Scientist: The target is the TRM5/TYW2-like methyltransferase domain-containing protein from Paceibacterota bacterium, with this sequence: MLIKVKNSGNYYVSNFMDIWTLKETLIDQQYEMFNKVKKGDLVIDVGAAIGDFSISVSKRAKKVIAYECDKERLSLMEKNIKLHRAKNIVIKDKKALSLNQILQQAEQVDFLKVDCEGCEYQIFKNASKKTLNKIQYLAMEAHLFNPQMQANFSALTENLKKNNLQVKIVNNQVHDYICYVFAERNKQLSGF

The starting minibinder is: MKKLVVPTRNERGNLSVIVYERLPDGRLRVTLRGVDEDDPEDVAELERELEDVPPSRRASVVFTDPEQRAEVVASVLAFAADVERFAVAD

Here is the predicted structure of the unmutated complex.
């Protein structure tokens, strides 16, 4: 199914729920609420799905690294990348398991998106101080279904703060089991 | 009627609209756009799209509400029940 998003172009989708995903990413700009991808940025998109975020920001970024492990989502993402003629997106067709591994080859990541429906705690588990210091901006959908996830969420956000990231939490006003975490490195650290 | 127009708000109150249009050849066209409520042209365009839609199909839905979301999905599925193909938007 191919749909038109005004001012953003056309996207291949597999179902009607993908249309709502496109609305959240492209119209509402949910992940760019507090900081936008800038010219020259390195972007890492964990849970890239149909490629909507990666493709949208690829127009400004130097490079986008997109992680997705679902075979149907990967197929749609490849079709959408081709449709938009995006040339600076690198697909990692595997499950992201460790932030240390994701950031191993980078000196800095300017924009890290995480939306992997429960894997966020595993990705940040055992993340070294060196690895966390590479992050300039994080936009993450976090899941809080049970007390263990709530404890893991608190530990994750405290660890981000300990590593000089300013954390903002935006609660979902309808569902108290989902929230958004935005973490930004202090502005005097931008390097001018 | 050959259109289903779904205005929606996100949790920040931002308005968008999804338009489902049945084409004469039996295809379904889908368009998605943001609506800037401070832009009179955007508001007027939305109002014109709603003008030809019966009041019962002019629902505005907050997609952070699971019950309202289920009602919109059911309406879309009913509207598209006999659609065999989707159109490229142009």
């Amino acid at each position: 199914m191919l749909i038109k998003v005004k001012n953003s172009g056309n996207y291949y989708v597999s179902n009607f729920m993908d249309i709502w995903t496109l609305k959240e990413t492209l119209i509402d700009q949910q992940y760019e609420m507090f900081n936008k991808v800038k010219k020259g940025d390195l972007v890492i998109d964990v849970g890239a799905a149909i490629g909507d975020f990666s493709i949208s920001v690829s127009k400004r970024a130097k490079k986008v690294i997109a992680y997705e492990c679902d075979k149907e989502r990967l197929s749609l993402m490849e079709k959408n990348i081709k449709l938009h003629r995006a040339k600076n997106i690198v697909i990692k067709d595997k499950k992201a398991l460790s932030l240390n591994q994701i950031l191993q080859q980078a000196e800095q990541v300017d924009f890290l998106k995480v939306d992997c429906e429960g894997c966020e705690y595993q990705i940040f588990k055992n993340a070294s101080k060196k690895t966390l210091n590479k992050i300039q901006y994080l936009a993450m959908e976090a899941h809080l279904f049970n007390p263990q996830m709530q404890a893991n969420f608190s530990a994750l956000t405290e660890n981000l703060k300990k590593n000089n990231l300013q954390v903002k939490i935006v609660n979902n006003q309808v569902h108290d089991y989902i929230c958004y975490v935005f973490a930004e490195r202090n502005k005097q650290l931008s390097g001018f | 009627m050959k259109k289903l127009v779904v205005p929606t708000r996100n949790e920040r109150g931002n308005l968008s609209v999804i338009v489902y249009e049945r084409l004469p050849d039996g295809r379904l066209r889908v368009t998605l756009r943001g609506v800037d409520e401070d832009d009179p042209e955007d508001v007027a365009e939305l109002e014109r799209e709603l003008e030809d839609v019966p009041p019962s199909r002019r629902a505005s839905v907050v997609f952070t509400d699971p019950e309202q979301r289920a009602e919109v999905v059911a309406s879309v599925l009913a509207f598209a029940a006999d659609v065999e193909r989707f159109a490229v938007a142009d």

All structures and binding effects here are model predictions, so experiments might show something different.

In the first trial, does the binder with Arg12Phe hold on to the target more tightly?

Colleague: Seemingly not; its predicted grip loosens. Arg12, in a binder loop, hydrogen-bonds to the backbone of target Asp28 and rests against target Met33. A phenylalanine side chain cannot donate that bond, which may explain the loss, though the variant cannot be placed reliably on the target. The starting design remains the baseline.

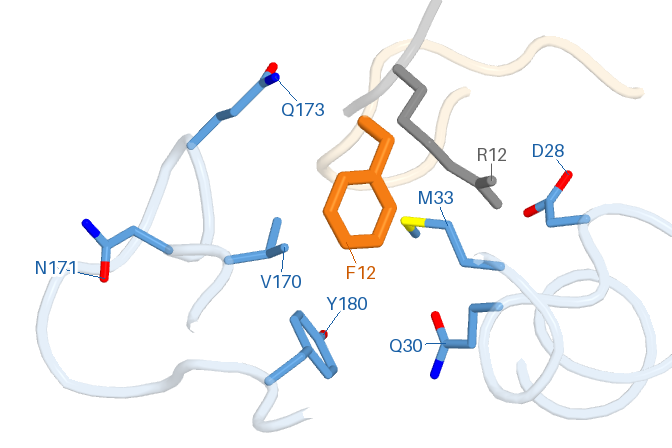
Arg12Phe, with the old side chain gray, the new one orange, and target residues including Asp28 and Met33 blue. Dashes in these pictures mark polar contacts in a single prediction; a bond that most other predictions lack is treated as absent in the text.

Scientist: Weaker or stronger: the binder with Ile18Phe?

Colleague: Neither, by prediction, so the baseline stays. On the binder's second strand, Ile18 sits against target Ile19 and Trp20. The larger ring keeps both and reaches target Lys23, but the binder shifts. Its Val30 gains contact with target Ile19, while its Tyr20 and Val76 leave target Phe16. Gains and losses appear to cancel.

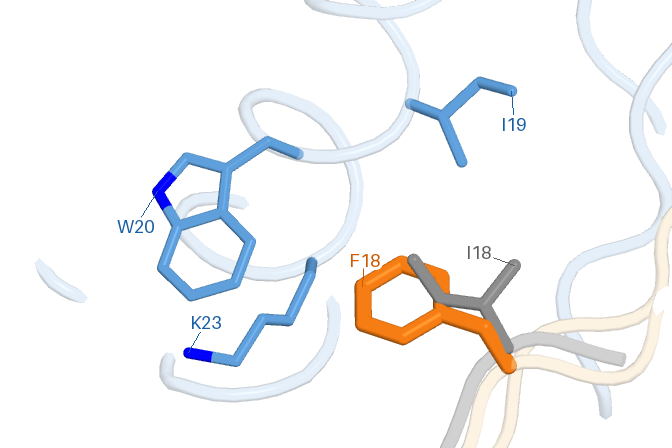
Ile18Phe beside target Ile19, Trp20 and Lys23.

Scientist: Is Val61Asp together with Val73Asn deleterious to binding?

Colleague: No; the pair is predicted to be highly advantageous, and both changes enter the baseline. Neither valine has a lasting contact with the target, nor does the new Asp61 in its binder loop. Asn73, on the binder's second helix, now meets target Met17 and hydrogen-bonds to target Trp20, and binder Tyr20 picks up target Ile19. An amide offers tryptophan a polar partner that valine cannot, but the credit cannot be divided between the changes.

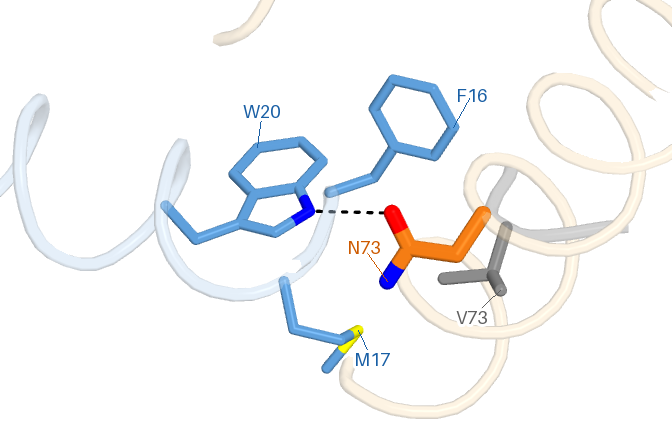
Val73Asn with target Phe16, Met17 and Trp20.

Scientist: Is the variant with Glu45Lys and Pro66Lys going to bind worse?

Colleague: No, about equally in the model, and neither change is kept. On the binder's first helix, Glu45 only grazes target Lys6, and lysine puts a like charge nearby. On its second helix, Pro66 lies against target Val174 and His175, which lysine hardly reaches. Both changes look unfavorable, so these contacts may contribute little.

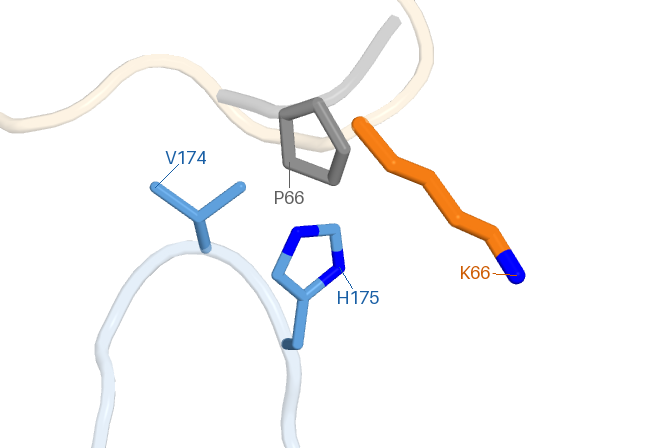
Pro66Lys near target Val174 and His175.

Scientist: Assess whether Leu28Ala with Arg69Ala damages binding.

Colleague: It does; predicted binding suffers badly, and the baseline stands. Leu28, on the binder's third strand, contacts target Phe16. Arg69, on its second helix, lies against target Trp20 and forms a salt bridge with target Glu24. Alanines are probably too small to replace these contacts and offer no charge, but the variant's placement is uncertain, and either change could be responsible.

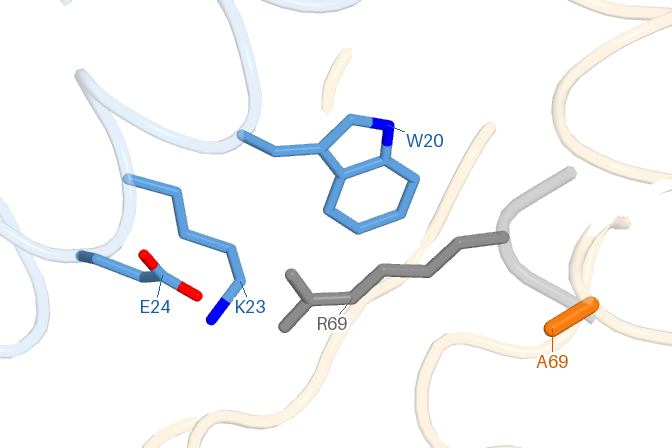
Arg69Ala, laid onto the earlier design's pose, with target Trp20, Lys23 and Glu24.

Scientist: Does the variant with Tyr20Pro and Leu32Val hold on more tightly?

Colleague: Seemingly not; its modelled grip loosens greatly, so both are dropped. Tyr20, on the binder's second strand, touches target Phe16 and Ile19. Leu32, on its third, pairs through the backbone with target Lys4 and Lys6 and nestles among target Val5, Leu22, Lys23 and Ile27. Proline tends to disrupt strands, and valine has less reach than leucine. Either might matter, but there is no dependable pose to show how.

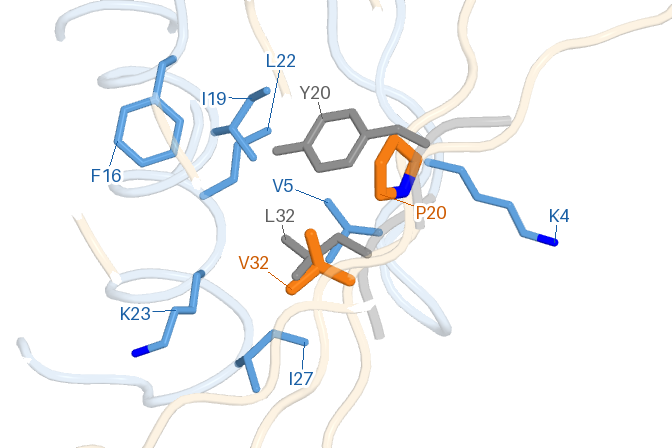
Leu32Val and Tyr20Pro with target residues including Val5, Phe16, Ile19, Leu22 and Ile27.

Scientist: Weaker or stronger with Asn10His?

Colleague: Weaker, the prediction says, so asparagine stays. Asn10, on the binder's first strand, hydrogen-bonds to target Asp28. Histidine only brushes target Lys23 and Asp28, and binder Arg12 also loses its bond to that aspartate's backbone. The ring seems to fit this polar spot less well than the small amide.

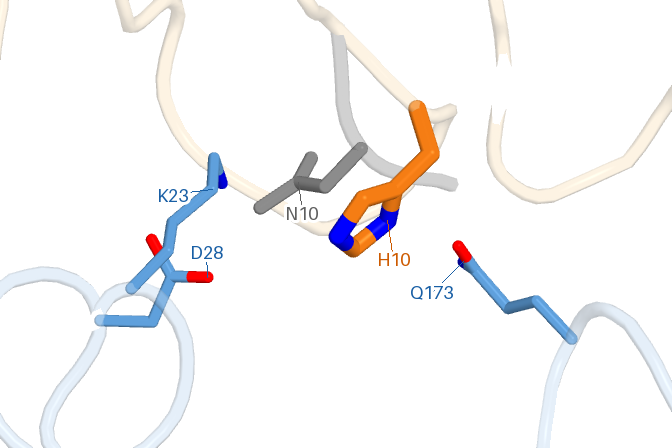
Asn10His near target Lys23, Asp28 and Gln173, with the old binder laid onto the new pose.

Scientist: Is Thr64Pro deleterious to binding?

Colleague: No; it is computed to be advantageous and joins the baseline. Neither residue at this binder loop position keeps contact with the target, but the pose shifts. Binder Arg9 gains a backbone hydrogen bond with target Gln173, and binder Arg12 meets target Met33. Target Phe16 gains binder Phe63 while losing binder Val76 and Leu77. Proline restricts the backbone, so it may help indirectly by shaping the loop.

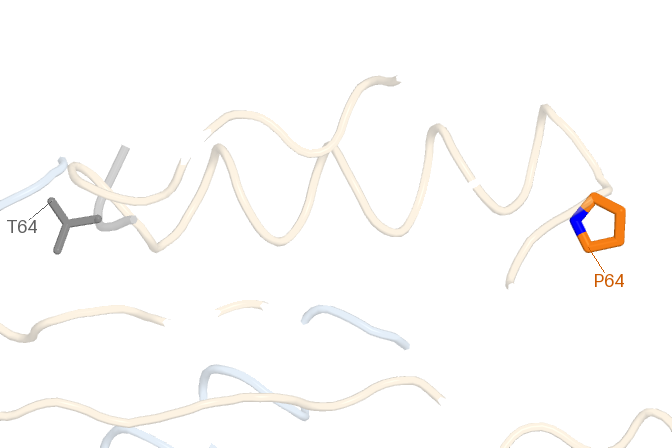
Thr64Pro, with the old binder laid onto the new pose and no target residue close enough to draw.

Scientist: Is the variant with Arg33Glu and Arg85Leu going to bind worse?

Colleague: Yes, worse by prediction, and the baseline is unchanged. On the binder's third strand, Arg33 leans on target Lys6; glutamate keeps that contact and adds a salt bridge. Binder loop position 85 has no stable contact either way, and binder Ala81 loses target Gln173. The contacts don't readily explain the result, but a new charge pair evidently guarantees no gain.

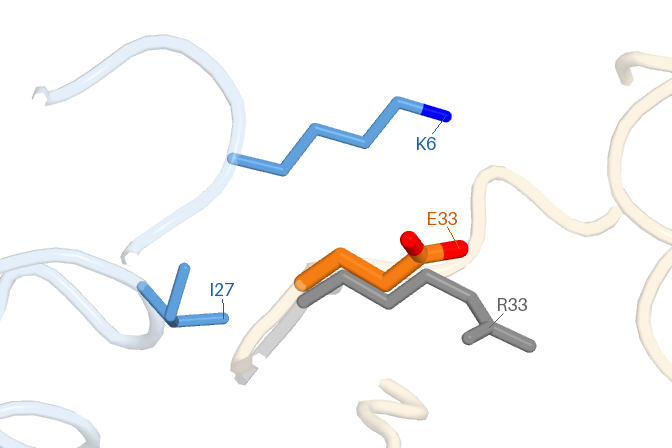
Arg33Glu beside target Lys6 and Ile27.

Scientist: Assess whether Phe63Leu damages binding.

Colleague: It does; modelled binding suffers, so phenylalanine stays. From its binder loop, Phe63 meets target Phe16, whereas leucine finds no regular partner. Binder Arg9 also loses its bond to target Gln173, and the second helix loses contacts with target Phe16 and Met17. The aromatic ring probably supplies reach and shape that a smaller hydrophobic group lacks.

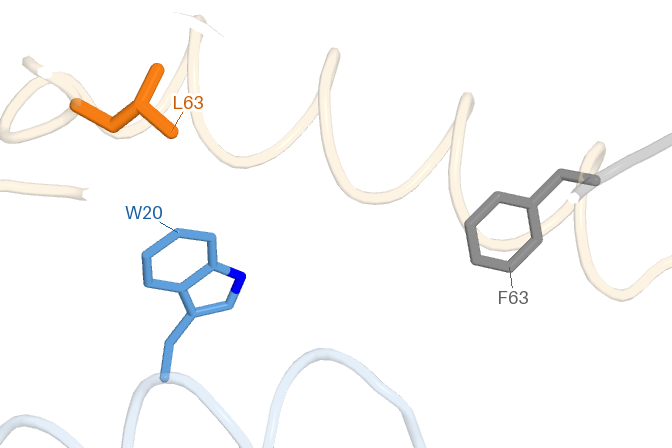
Phe63Leu and target Trp20, with the old binder laid onto the new pose.

Scientist: Does the Ser16Gln variant hold on more tightly?

Colleague: Seemingly not; its predicted grip loosens sharply, and serine is retained. Ser16, on the binder's second strand, just skims target Lys23 and Ile27. Glutamine presses against both and hydrogen-bonds to target Lys23 and Asp28. However, binder Val6, Arg9 and Arg12 lose contacts with target Trp20, Gln173 and Met33, respectively. The longer side chain may win its local bonds at the expense of the wider fit.

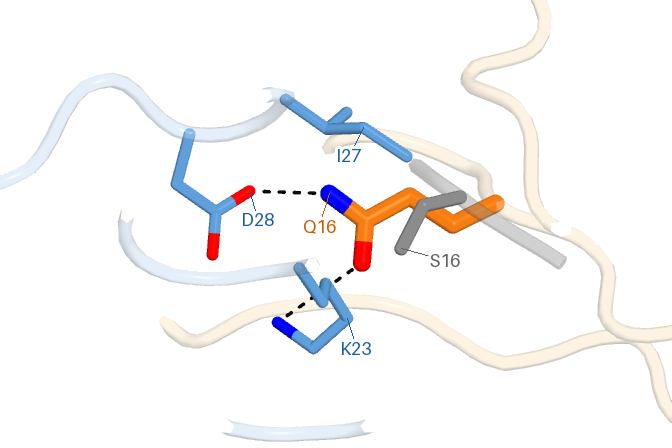
Ser16Gln with target Lys23, Ile27 and Asp28.

Scientist: Weaker or stronger: the binder with Gln68Asn and Phe79Gly?

Colleague: Much weaker in the model, so the baseline holds. Both sit on the binder's second helix, Gln68 against target Phe16, and Phe79 against target Met17, Trp20 and Glu24. Neither replacement maintains a contact. Target Phe16 also loses binder Phe63, Glu71 and Val72, meeting binder Val83 and Ala87 instead. That rearrangement may be the cost, though this trial cannot assign it to either change.

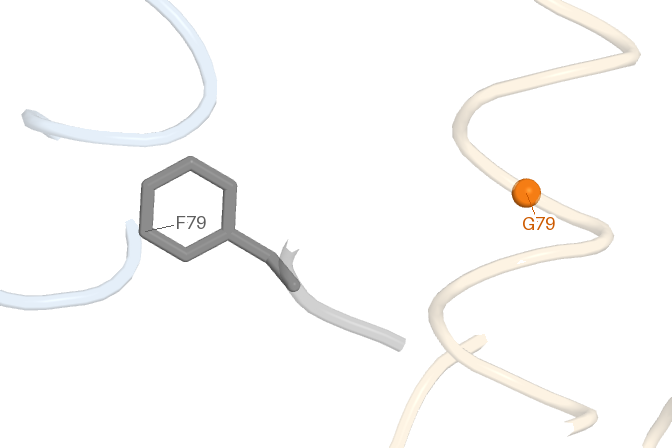
Phe79Gly, with the old binder laid onto the new pose and no target residue near enough to draw.

Scientist: Is Phe79Gly deleterious when paired with Glu11Gln?

Colleague: No; this pair is predicted to be advantageous, and both enter the baseline. Glu11, in a binder loop, rests on target Gln173. Glutamine keeps that contact and adds hydrogen bonds to the backbone of target Asn171 and Gln173, plausibly because its amide can donate where glutamate cannot. Binder Gly79 retains only faint contact with target Met17 and Trp20. Neither change is isolated, but losing that ring is apparently tolerable in this combination.

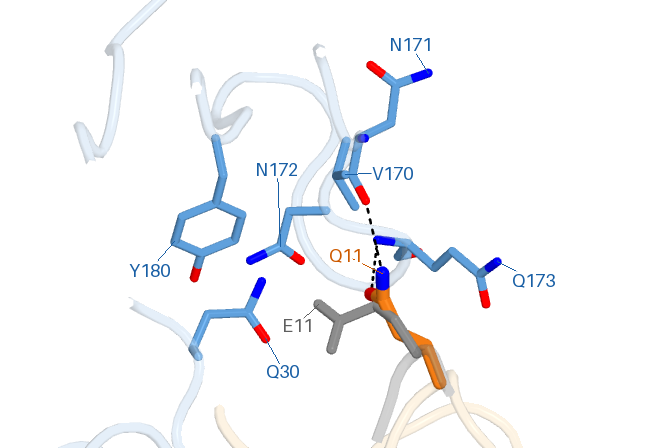
Glu11Gln with target residues including Asn171, Asn172 and Gln173.

Scientist: Is the Glu71Arg variant going to bind worse?

Colleague: Yes, far worse as computed, so glutamate stays. Glu71, on the binder's second helix, lies against target Phe16, which arginine scarcely contacts. Binder Thr8 and Val76 also leave target Lys23 and Trp20, respectively, and binder Gln11 loses its bond to target Asn171. The longer, oppositely charged side chain may disturb how the helix sits.

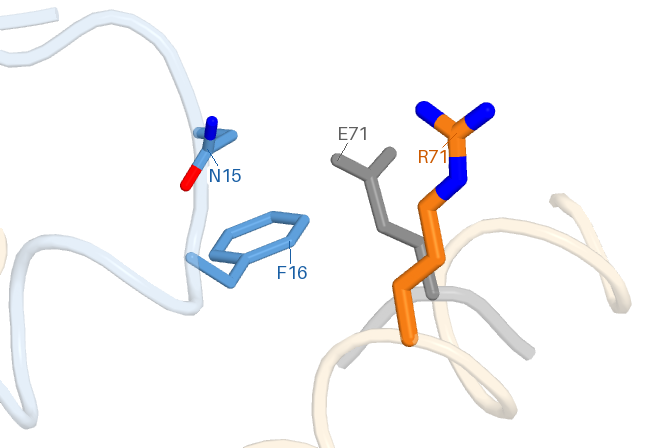
Glu71Arg near target Asn15 and Phe16.

Scientist: Assess whether Glu45Trp with Ala81Tyr damages binding.

Colleague: It does; predicted binding suffers severely, and neither is kept. On the binder's first helix, tryptophan gives up Glu45's marginal contact with target Lys6. In a binder loop, Ala81 grazes target Val174, while tyrosine settles against both it and target Gln173. Some contacts appear elsewhere, but backbone hydrogen bonds vanish between binder Leu32 and target Lys4, and between binder Ser75 and target Trp20. Added bulk at either site may unsettle the fit.

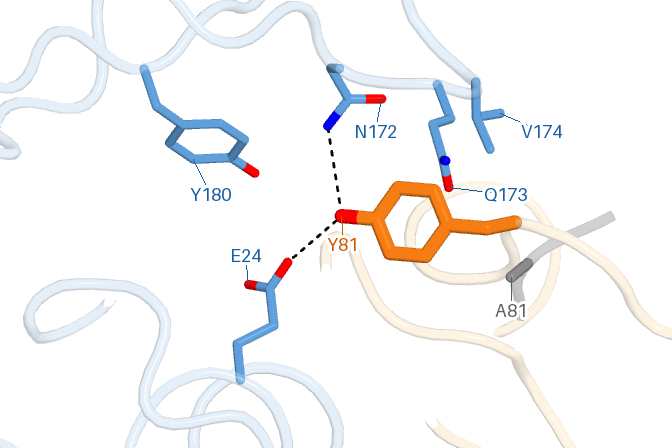
Ala81Tyr with target residues including Gln173 and Val174.

Scientist: Does the Gly34Ile variant hold on more tightly?

Colleague: Seemingly not; its modelled grip loosens, and glycine remains. Gly34, on the binder's third strand, lightly touches target Ile27. Isoleucine makes a fuller hydrophobic contact there, but binder Gln11 loses its bond to the backbone of target Gln173. Filling this space may nudge the binder away from a more useful interaction.

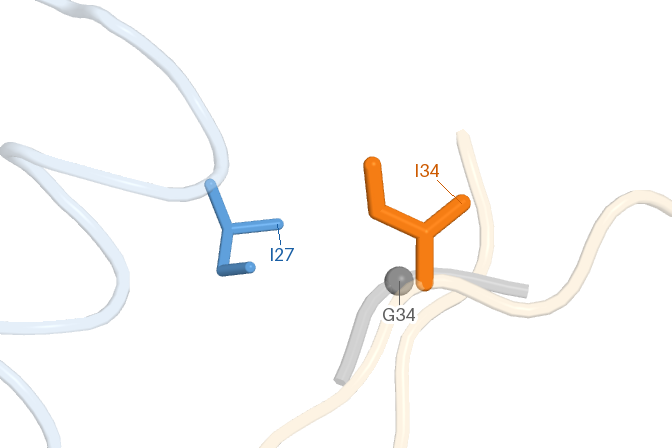
Gly34Ile beside target Ile27.

Scientist: Weaker or stronger with Asn10Glu and Ala80Glu?

Colleague: Far weaker by prediction, so the baseline stays. On the binder's first strand, Glu10 gains a salt bridge with target Lys23, but replaces asparagine's hydrogen bond to target Asp28 with neighboring negative charges. In a binder loop, Ala80 rests on target Trp20, whereas glutamate only skims target Val174. Repulsion and lost hydrophobic contact could both contribute.

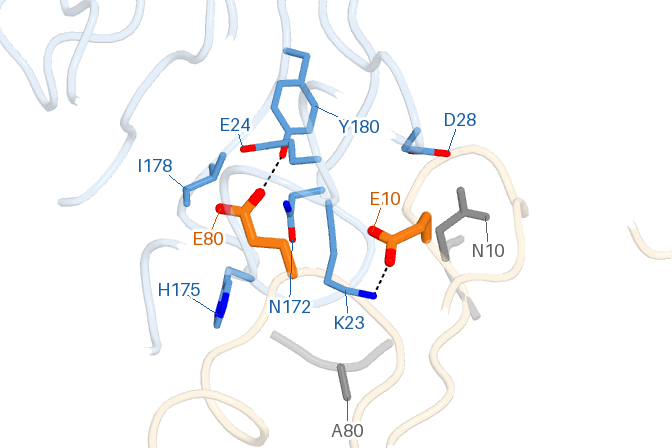
Asn10Glu and Ala80Glu with target residues including Lys23, Glu24, Asp28 and His175.

Scientist: Is Gln11Asn deleterious to binding?

Colleague: Yes, deleterious in the model, so glutamine is retained. Asparagine in this binder loop still touches target Gln173, but the hydrogen bonds to the backbone of target Asn171 and Gln173 disappear. It carries the same amide on a chain one carbon shorter, which suggests that reach matters here as well as the ability to donate.

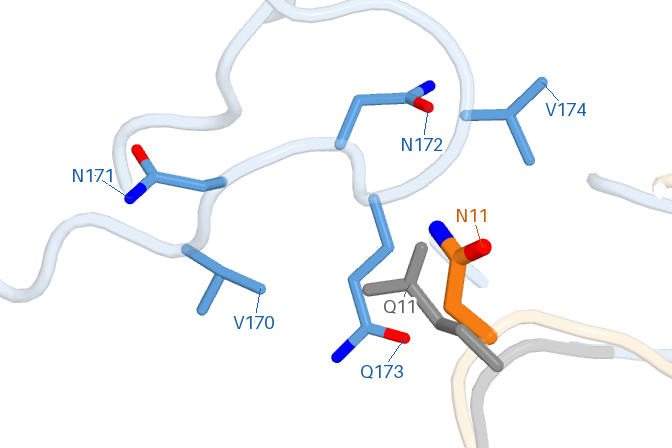
Gln11Asn beside target residues Val170 through Val174.

Scientist: Which design is best overall?

Colleague: The one carrying Glu11Gln, Val61Asp, Thr64Pro, Val73Asn and Phe79Gly. It is predicted to bind far better than the start, and its interface is modelled with confidence. Its sequence is: MKKLVVPTRNQRGNLSVIVYERLPDGRLRVTLRGVDEDDPEDVAELERELEDVPPSRRASDVFPDPEQRAEVNASVLAGAADVERFAVAD

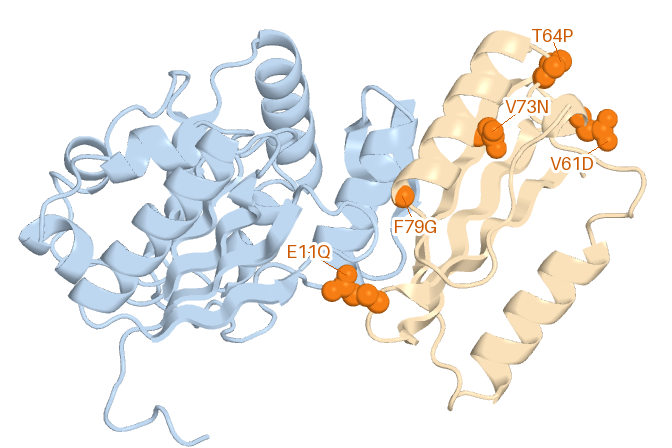
The whole final complex, with the target pale blue, the binder pale orange, and side chains that differ from the start as orange spheres.

Scientist: What does this target want from a binder?

Colleague: The predictions favor broad coverage of the hydrophobic helical patch at target Phe16, Met17, Ile19 and Trp20. The binder supplies aliphatic Ile18 and Leu28, aromatic Tyr20 and Phe63, and a helix face including Gln68, Glu71, Val72, Ser75 and Val76. Alongside, binder Val30 and Leu32 pair with the target backbone around Lys4, with the leucine side chain tucked between the target's strand and helix.

At the polar edge, they favor hydrogen-bond donors of suitable length: binder Asn10 and Arg12 for target Asp28, and binder Gln11 for the backbone of target Asn171 and Gln173. Proline is preferred at binder position 64, apparently for an indirect effect. Binder Asp61 and Asn73 are favored as a pair, although neither is among the final contacts.

The predictions argue against enlarging binder Ser16 or Gly34, shortening its Gln11 or Phe63, or putting arginine at its position 71. Paired changes also suggest avoiding proline in the binder's second strand and negative charge beside target Asp28. Above all, they favor new contacts that preserve the wider fit, since several variants gain locally yet are expected to bind more weakly.